The target is 2-aminomuconate deaminase from a Planctomycetota bacterium.

Target sequence: MNDIIMSDRAPEPVGPYPHARRAGDFIYLSGVGPRSRGSSDIPGVTLDEAGNIVEYCIETQCRCCFENVQKVVEDAGARWEDVVDVTVFLTDMKKDFASFNQVYEQYFGEIRPSRTTVEVRALPTPIAVELKVIVHAPRS

Starting minibinder: MTPEEFIKEHVTEERIERFYKSVEENFKENGLEDYLHPENLVFRFALFVRSKFKIKDEELLKLVKERAEEIAERFLAR

Folding the sequences together gives this model.
Amino acid sequence: MNDIIMSDRAPEPVGPYPHARRAGDFIYLSGVGPRSRGSSDIPGVTLDEAGNIVEYCIETQCRCCFENVQKVVEDAGARWEDVVDVTVFLTDMKKDFASFNQVYEQYFGEIRPSRTTVEVRALPTPIAVELKVIVHAPRS
Amino acid sequence: MTPEEFIKEHVTEERIERFYKSVEENFKENGLEDYLHPENLVFRFALFVRSKFKIKDEELLKLVKERAEEIAERFLAR
């Protein structure tokens, strides 16, 4: 495996995977969530004594998540406009889609990658949003 | 309150174990047992403590995580 990409700025992986991997002209990011590097904190989430999510701010999580995507894209040697496809995982589509979409437009509205949005039952950490991103960045 | 006093009063082994048991039960109910590992338990506990006590001091939160990690490994080894 000769095209493994690791970022010094994005949150450390919580499993056995890189931040991104190049395959030919494409770079595939691992799933990106709203964690912060070094702190392991998730902005805008509150848990109860039983470990359940009591409250979260989808806008805050989206901003952190999208900025983490930007960090990985940059550290992969690509430009933001090289993002060509985004898969969005939400844990509560009915509640969060409108607010998610407003923040999404602020980051992706000019570059307009293709997009799929789905609802999932859960994500590995107590987050409400995660992105899977594909970049097209041909080698010169 | 000093960091040592905070840990002694609020980050007790009993509180941590009770929290981990609740998370484990929740994960079992939702078919998520594969996500029961030390880092995830510690991460969730630290989030809970930060929120409950409104901790702004990252060094205190680091001490909370250190205390929780030892107990997480022991909890999962059972």

All structures and changes in binding described here are computed predictions, and none has been checked by measurement.

## Mutant 1: position 32

The first mutation is leucine 32 to glutamine, in a binder loop where the leucine rests against target Ala122. Predicted affinity is essentially unaltered, so the starting sequence remains the working design.

Gln32 only grazes Ala122. Elsewhere, binder His37 gains a hydrogen bond to the backbone of target Val14, and binder Arg44 meets target Thr125, while binder Phe43 loses target Pro126. Either the leucine contact matters little or these shifts offset its loss.

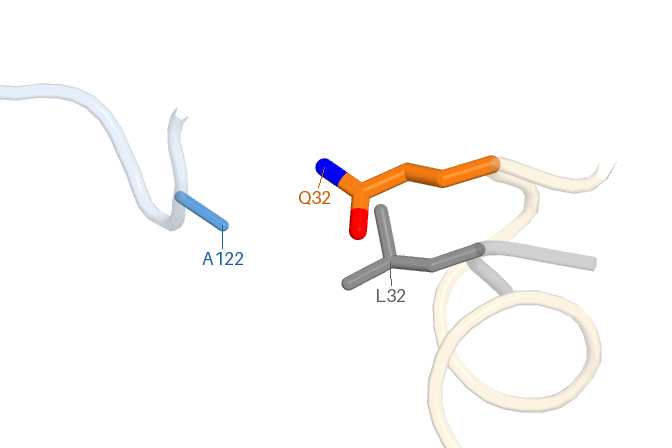
Leucine 32 to glutamine beside target Ala122, with the old side chain gray, the new one orange and target residues blue. These views use one predicted model apiece and draw its polar contacts as dashes; a bond that most other predictions lack is treated as absent in the text.

## Mutant 2: position 58

Glutamate 58 to alanine shortens a helix 4 side chain that just brushes target Ser39. If this mutation were made, binding would probably stay about the same, and it is not carried forward.

The model gives no reliable placement for Ala58, so its contacts are unknown. The glutamate presumably contributes little.

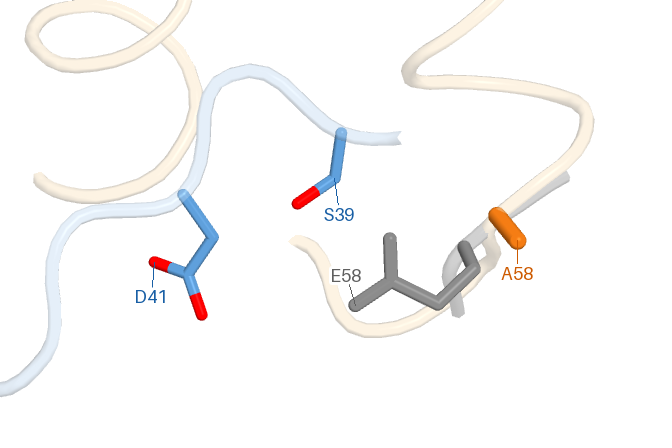
Glutamate 58 to alanine, shown with target Ser39 and Asp41.

## Mutant 3: position 19

Phenylalanine 19 to asparagine replaces a helix 2 ring that lies against target Glu49 and Gly51. Following this mutation, the target is predicted to be bound less well than by the working design, so Phe19 stays.

The mutant cannot be positioned with confidence. A plausible reason for the loss is that glycine leaves its backbone exposed for a flat ring to cover, which a small polar amide does poorly.

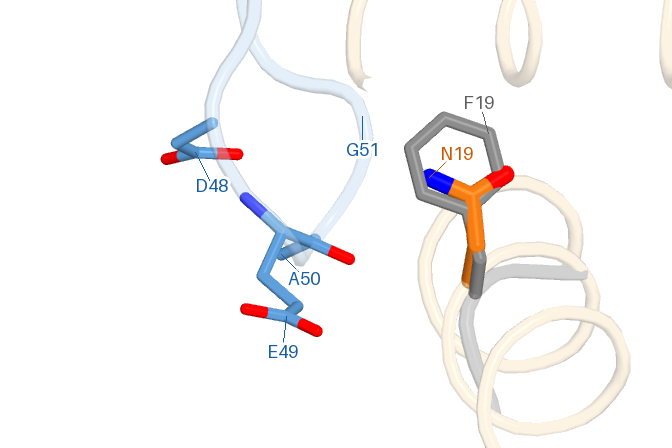
Phenylalanine 19 to asparagine, laid onto the earlier design's pose, with target Asp48, Glu49, Ala50 and Gly51.

## Mutant 4: positions 19, 40, 48 and 51

This mutant combines phenylalanine 19 to tryptophan, asparagine 40 to isoleucine, phenylalanine 48 to arginine and serine 51 to tyrosine. Binder Phe19 covers target Glu49 and Gly51. In binder helix 3, Asn40 hydrogen-bonds to the backbone of target Pro124, Phe48 lies along target Leu47, Asp48 and Glu49, and Ser51 skims target Thr46. The computed verdict is worsened binding, and the set is dropped.

None of the new side chains has a dependable pose. Isoleucine cannot make the asparagine's hydrogen bond and arginine puts charge on a packing surface, but no single mutation can be blamed.

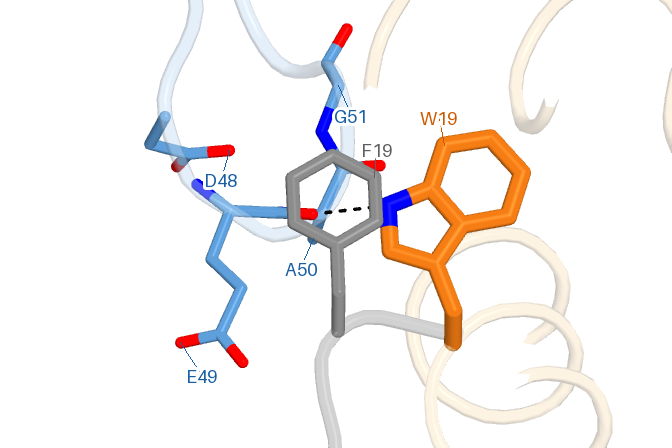
Phenylalanine 19 to tryptophan, shown with target Asp48, Glu49, Ala50 and Gly51.

## Mutant 5: position 61

Leucine 61 to methionine changes a helix 4 residue with no lasting hold on the target. If it goes ahead, the working design is expected to be matched as a binder, so the leucine stays.

Met61 reaches just to target Ser40, apparently too lightly to matter.

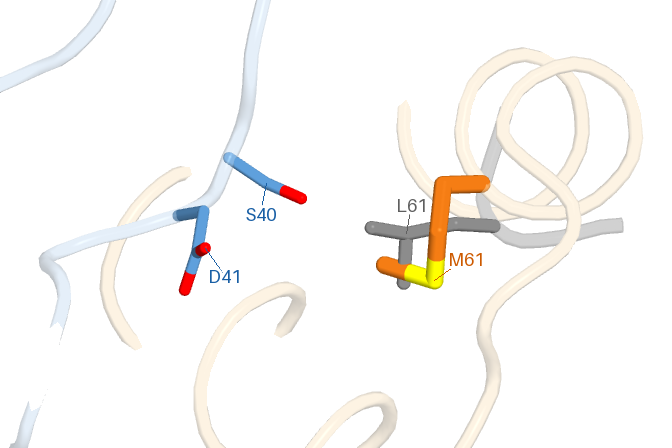
Leucine 61 to methionine, shown with target Ser40 and Asp41.

## Mutant 6: position 22

Serine 22 to glycine removes a helix 2 side chain that sits against target Ala50. Predicted affinity is improved, and this becomes the working design.

Gly22 hardly meets Ala50, but neighboring binder Val23 now forms a backbone-to-backbone hydrogen bond with it. Binder Asn30 also settles against target Ala122, while binder Phe43 loses target Pro126. Glycine usually destabilizes helices, but here the room it makes may let the target loop come closer.

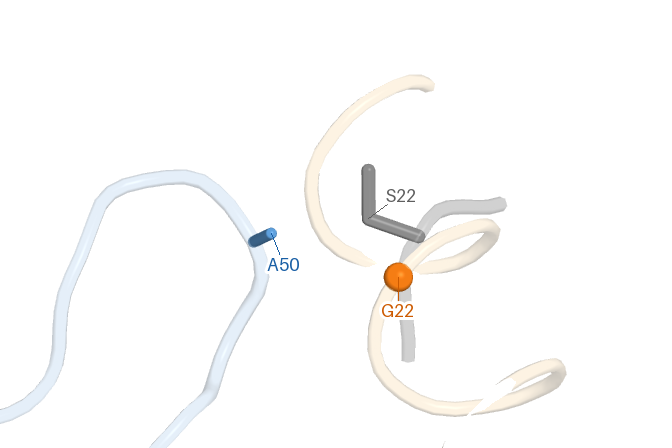
Serine 22 to glycine beside target Ala50.

## Mutant 7: positions 19, 48, 50 and 65

The mutations are phenylalanine 19 to methionine, phenylalanine 48 to tyrosine, arginine 50 to glutamine and lysine 65 to methionine. Binder Phe19 covers target Glu49, Ala50 and Gly51, and binder Phe48 covers target Leu47, Asp48 and Glu49. Binder Arg50 leans on target Asp41, and binder Lys65 hydrogen-bonds to target Ser40. With these mutations, binding would probably be compromised, so they are discarded.

Met19 keeps the ring's partners, but Tyr48 loses target Leu47. Gln50 stays against Asp41 and bonds to Ser40, which Met65 releases. Binder Phe43 regains target Pro126, while binder Arg15 and Lys52 both lose salt bridges to target Glu49. Weaker charge pairing with this acidic surface could explain the result, though the mutations cannot be separated.

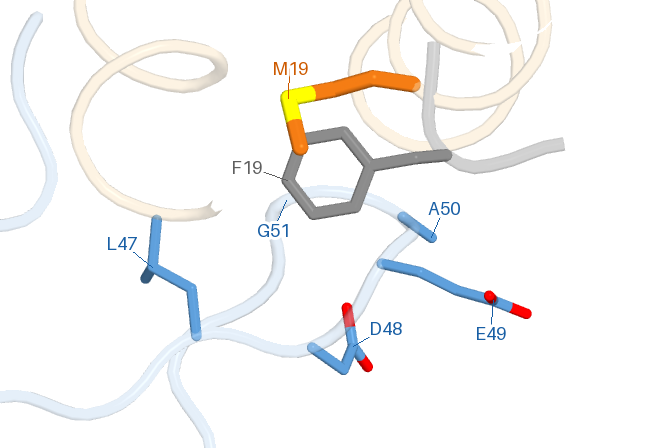
Phenylalanine 19 to methionine, shown with target Leu47 through Gly51.

## Mutant 8: position 44

Arginine 44 to tryptophan alters a helix 3 residue that hydrogen-bonds to the backbone of target Pro124 and rests on target Pro126. Following this mutation, the target is predicted to be bound better, and the working design now carries Trp44 alongside Gly22.

Trp44 keeps the hydrogen bond and spreads over target Leu47, Pro124, Thr125 and Pro126. Binder Asn40 also bonds to the Pro124 backbone, although binder Val23 loses its bond to target Ala50. Tryptophan likely suits this spot because it offers both an NH donor and a broad face for the proline rings.

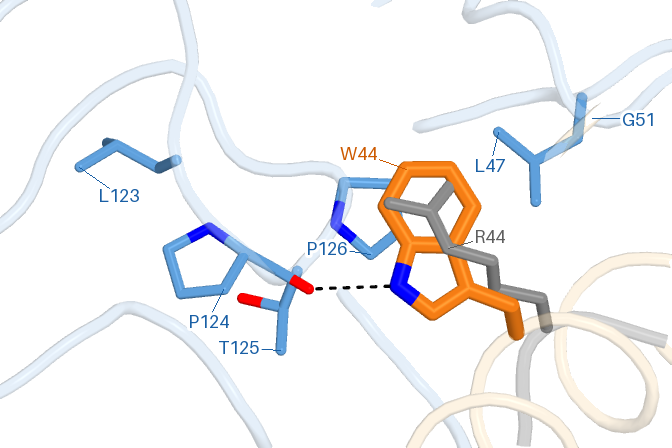
Arginine 44 to tryptophan among target Leu47, Gly51, Leu123, Pro124, Thr125 and Pro126.

## Mutant 9: position 37

Histidine 37 to isoleucine changes a binder loop residue in faint contact with target Val14. The computed verdict is steady binding, and His37 is retained.

Ile37 is just as loosely engaged, and binder Asn40 loses its bond to target Pro124. A greasier side chain seems to earn nothing without getting closer to the valine.

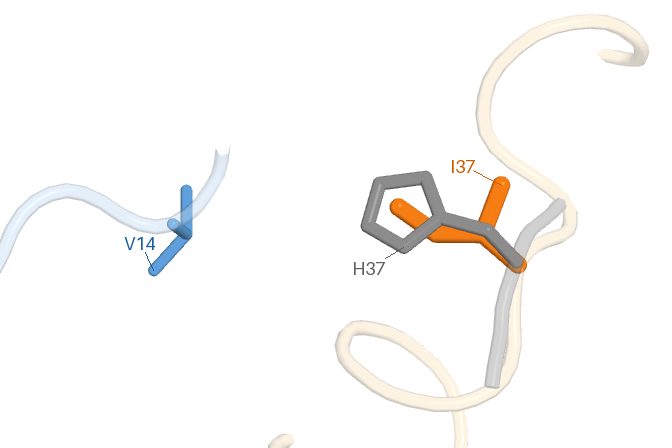
Histidine 37 to isoleucine beside target Val14.

## Mutant 10: position 19

Phenylalanine 19 to tyrosine adds a hydroxyl to the binder ring, which now lies on target Ala50 and Gly51. If it goes ahead, the working design is expected to remain by far the better binder, so the mutation is rejected.

No trustworthy pose emerges, leaving the cause uncertain. Since asparagine also fares poorly here, the site may be snug and intolerant of polar groups.

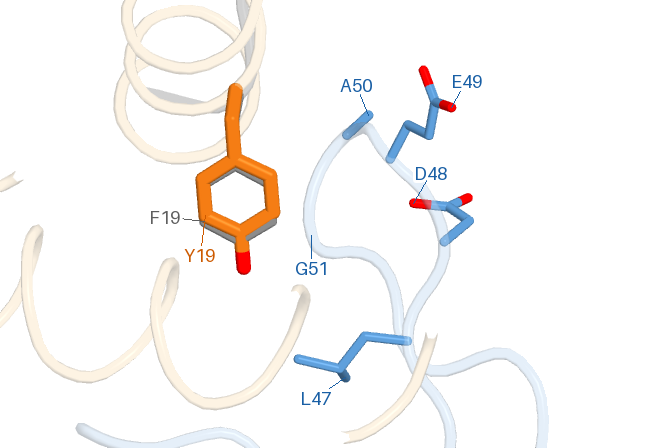
Phenylalanine 19 to tyrosine, shown with target Leu47 through Gly51.

## Mutant 11: position 65

Lysine 65 to arginine swaps the helix 4 residue that hydrogen-bonds to target Ser40. Predicted affinity is about unaltered, and the working design keeps its lysine.

Arg65 makes the same bond, as is reasonable for another long, positively charged donor.

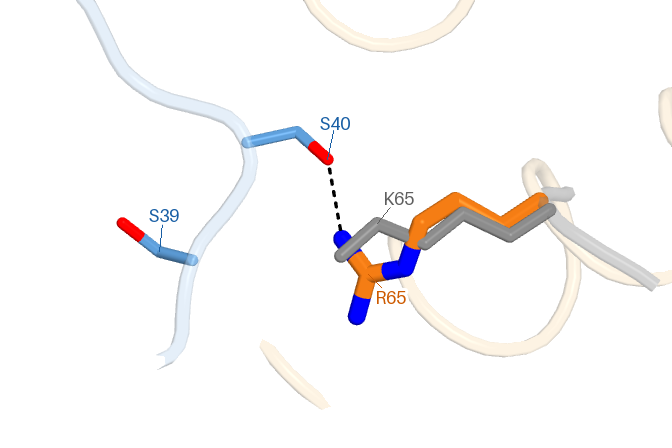
Lysine 65 to arginine, shown with target Ser39 and Ser40.

## Mutant 12: position 50

Arginine 50 to histidine shortens a helix 3 residue that hydrogen-bonds to the backbone of target Ser40 and lies against target Asp41. If this mutation were made, binding would probably be compromised, so Arg50 stays.

His50 still meets Asp41 but misses the Ser40 bond, while binder His37 gains a bond to the backbone of target Val14. Shorter and mostly uncharged, histidine is likely a poorer partner for the aspartate.

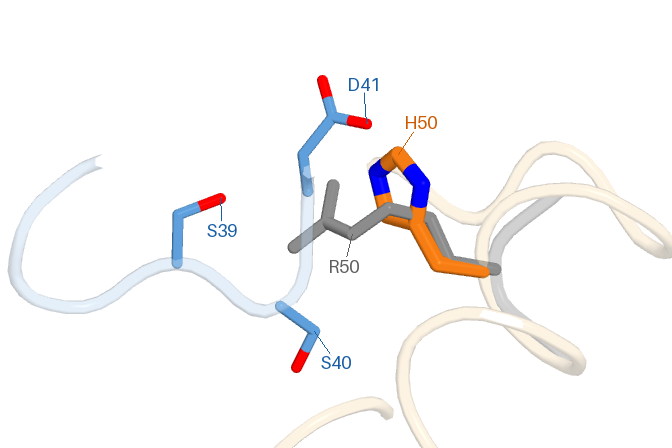
Arginine 50 to histidine, shown with target Ser39, Ser40 and Asp41.

## Mutant 13: positions 35, 37, 39 and 58

Here tyrosine 35 to glutamate comes with histidine 37 to tryptophan, glutamate 39 to leucine and glutamate 58 to lysine. Binder Tyr35 rests on target Pro124, binder His37 and Glu39 graze target Val14, and binder Glu58 brushes target Gly38 and Ser39. Following these mutations, the target is predicted to be bound far less well, and none is kept.

Glu35 still meets Pro124, Leu39 settles onto Val14, and binder Arg50 gains a salt bridge to target Asp41. Trp37 and Lys58 make no persistent contact. The contacts do not explain so large a drop. Trading an aromatic ring for a charge beside the proline is one untested suspect.

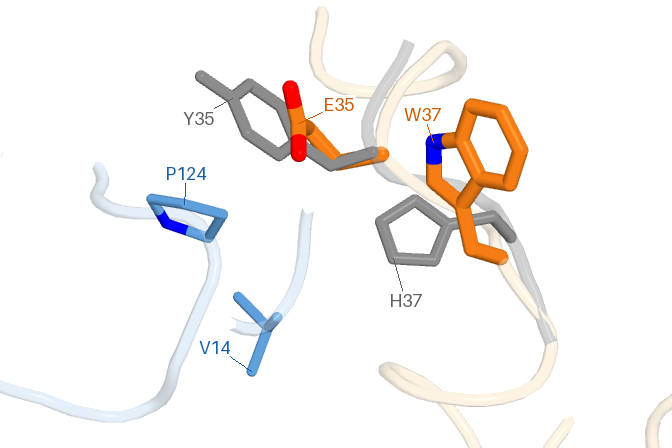
Tyrosine 35 to glutamate and histidine 37 to tryptophan, shown with target Val14 and Pro124.

## Mutant 14: position 65

Lysine 65 to asparagine puts a short, neutral side chain in place of the binder's donor to target Ser40. The computed verdict is steady binding, and the working design is unchanged.

Asn65 scarcely reaches Ser40, while binder His37 gains a bond to the backbone of target Val14. The Ser40 bond appears dispensable, or at least easily offset.

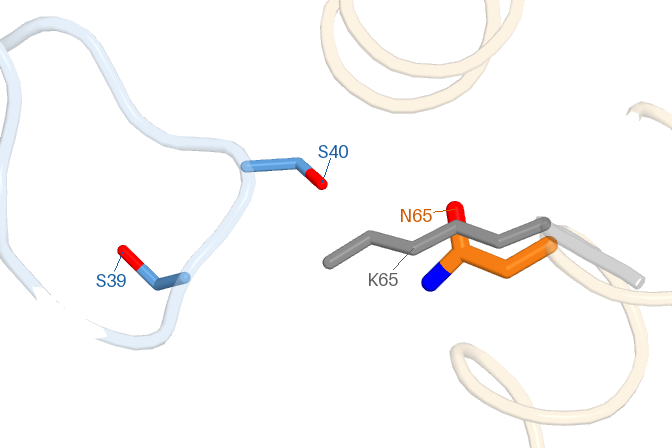
Lysine 65 to asparagine, shown with target Ser39 and Ser40.

## Mutant 15: position 50

Arginine 50 to lysine again changes the binder residue that bonds to the backbone of target Ser40 and leans on target Asp41. If it goes ahead, the working design is expected to be matched, so the arginine remains.

Lys50 gives up the backbone bond but forms a salt bridge with Asp41. Set beside the histidine result, this suggests that a long, positive side chain matters more than that particular bond.

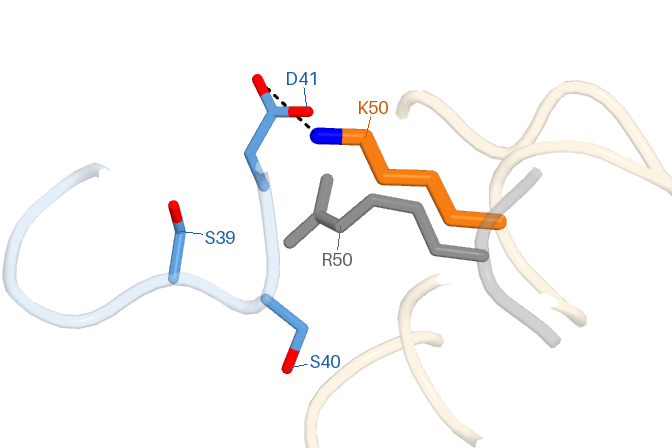
Arginine 50 to lysine, shown with target Ser39, Ser40 and Asp41.

## Mutant 16: positions 26, 51, 61 and 65

This mutant joins asparagine 26 to glutamine, serine 51 to threonine, leucine 61 to methionine and lysine 65 to arginine. In the working design, Asn26 and Leu61 have no consistent target contact, Ser51 skims target Val45, Thr46 and Leu47, and Lys65 bonds to target Ser40. Predicted affinity is improved, and all four are carried forward.

Gln26, in helix 2, hydrogen-bonds to the backbone of target Gly51 and both bonds to and rests against target Asn52. Thr51 only brushes Val45, Met61 has no stable partner, and Arg65 keeps the Ser40 bond. Glutamine's extra reach is an attractive explanation, particularly as Met61 and Arg65 each made little difference alone, but no mutant isolates it.

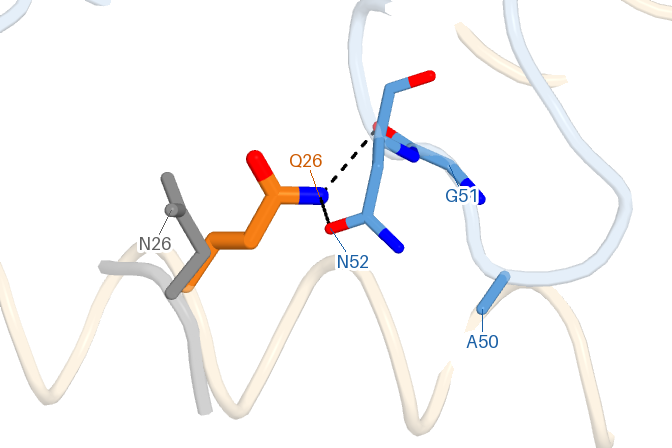
Asparagine 26 to glutamine, shown with target Ala50, Gly51 and Asn52.

## What this target wants from a binder

Mutant 16 is the best design overall. It carries Gly22, Gln26, Trp44, Thr51, Met61 and Arg65, and is predicted to bind far better than the start, with a confidently modelled interface.

Final sequence: MTPEEFIKEHVTEERIERFYKGVEEQFKENGLEDYLHPENLVFWFALFVRTKFKIKDEELMKLVRERAEEIAERFLAR

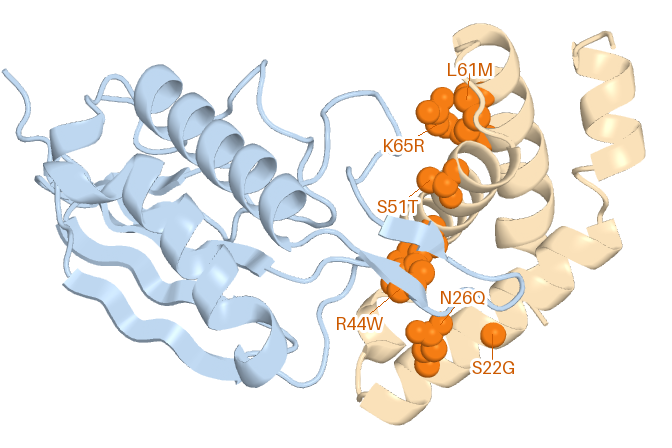
The final complex, with the target pale blue, the binder pale orange and side chains that differ from the start as orange spheres.

The predictions favor aromatic packing on the target's Pro124 to Pro126 loop. Binder Trp44 covers it and bonds to its backbone, supported by Phe27, Tyr35 and a hydrogen bond from Asn40. Binder Phe43 and Leu47 form a nonpolar core over target Ile42 and Pro126, though neither was varied, and binder Phe48 covers target Leu47 through Glu49.

Along target Ala50 to Asn52, the models favor phenylalanine at binder position 19, glycine over serine at 22 and, less certainly, glutamine at 26. The target's acidic residues appear to want positive partners: binder Arg15, Arg18 and Lys52 for Glu49, and arginine or lysine at binder position 50 for Asp41.

Binder positions 32, 37, 58, 61 and 65 tolerate the single mutations tried. The predictions argue against asparagine and especially tyrosine at 19, and against histidine at 50. Replacing Tyr35, Asn40 or Phe48 also calls for caution, although that evidence comes only from combined mutants.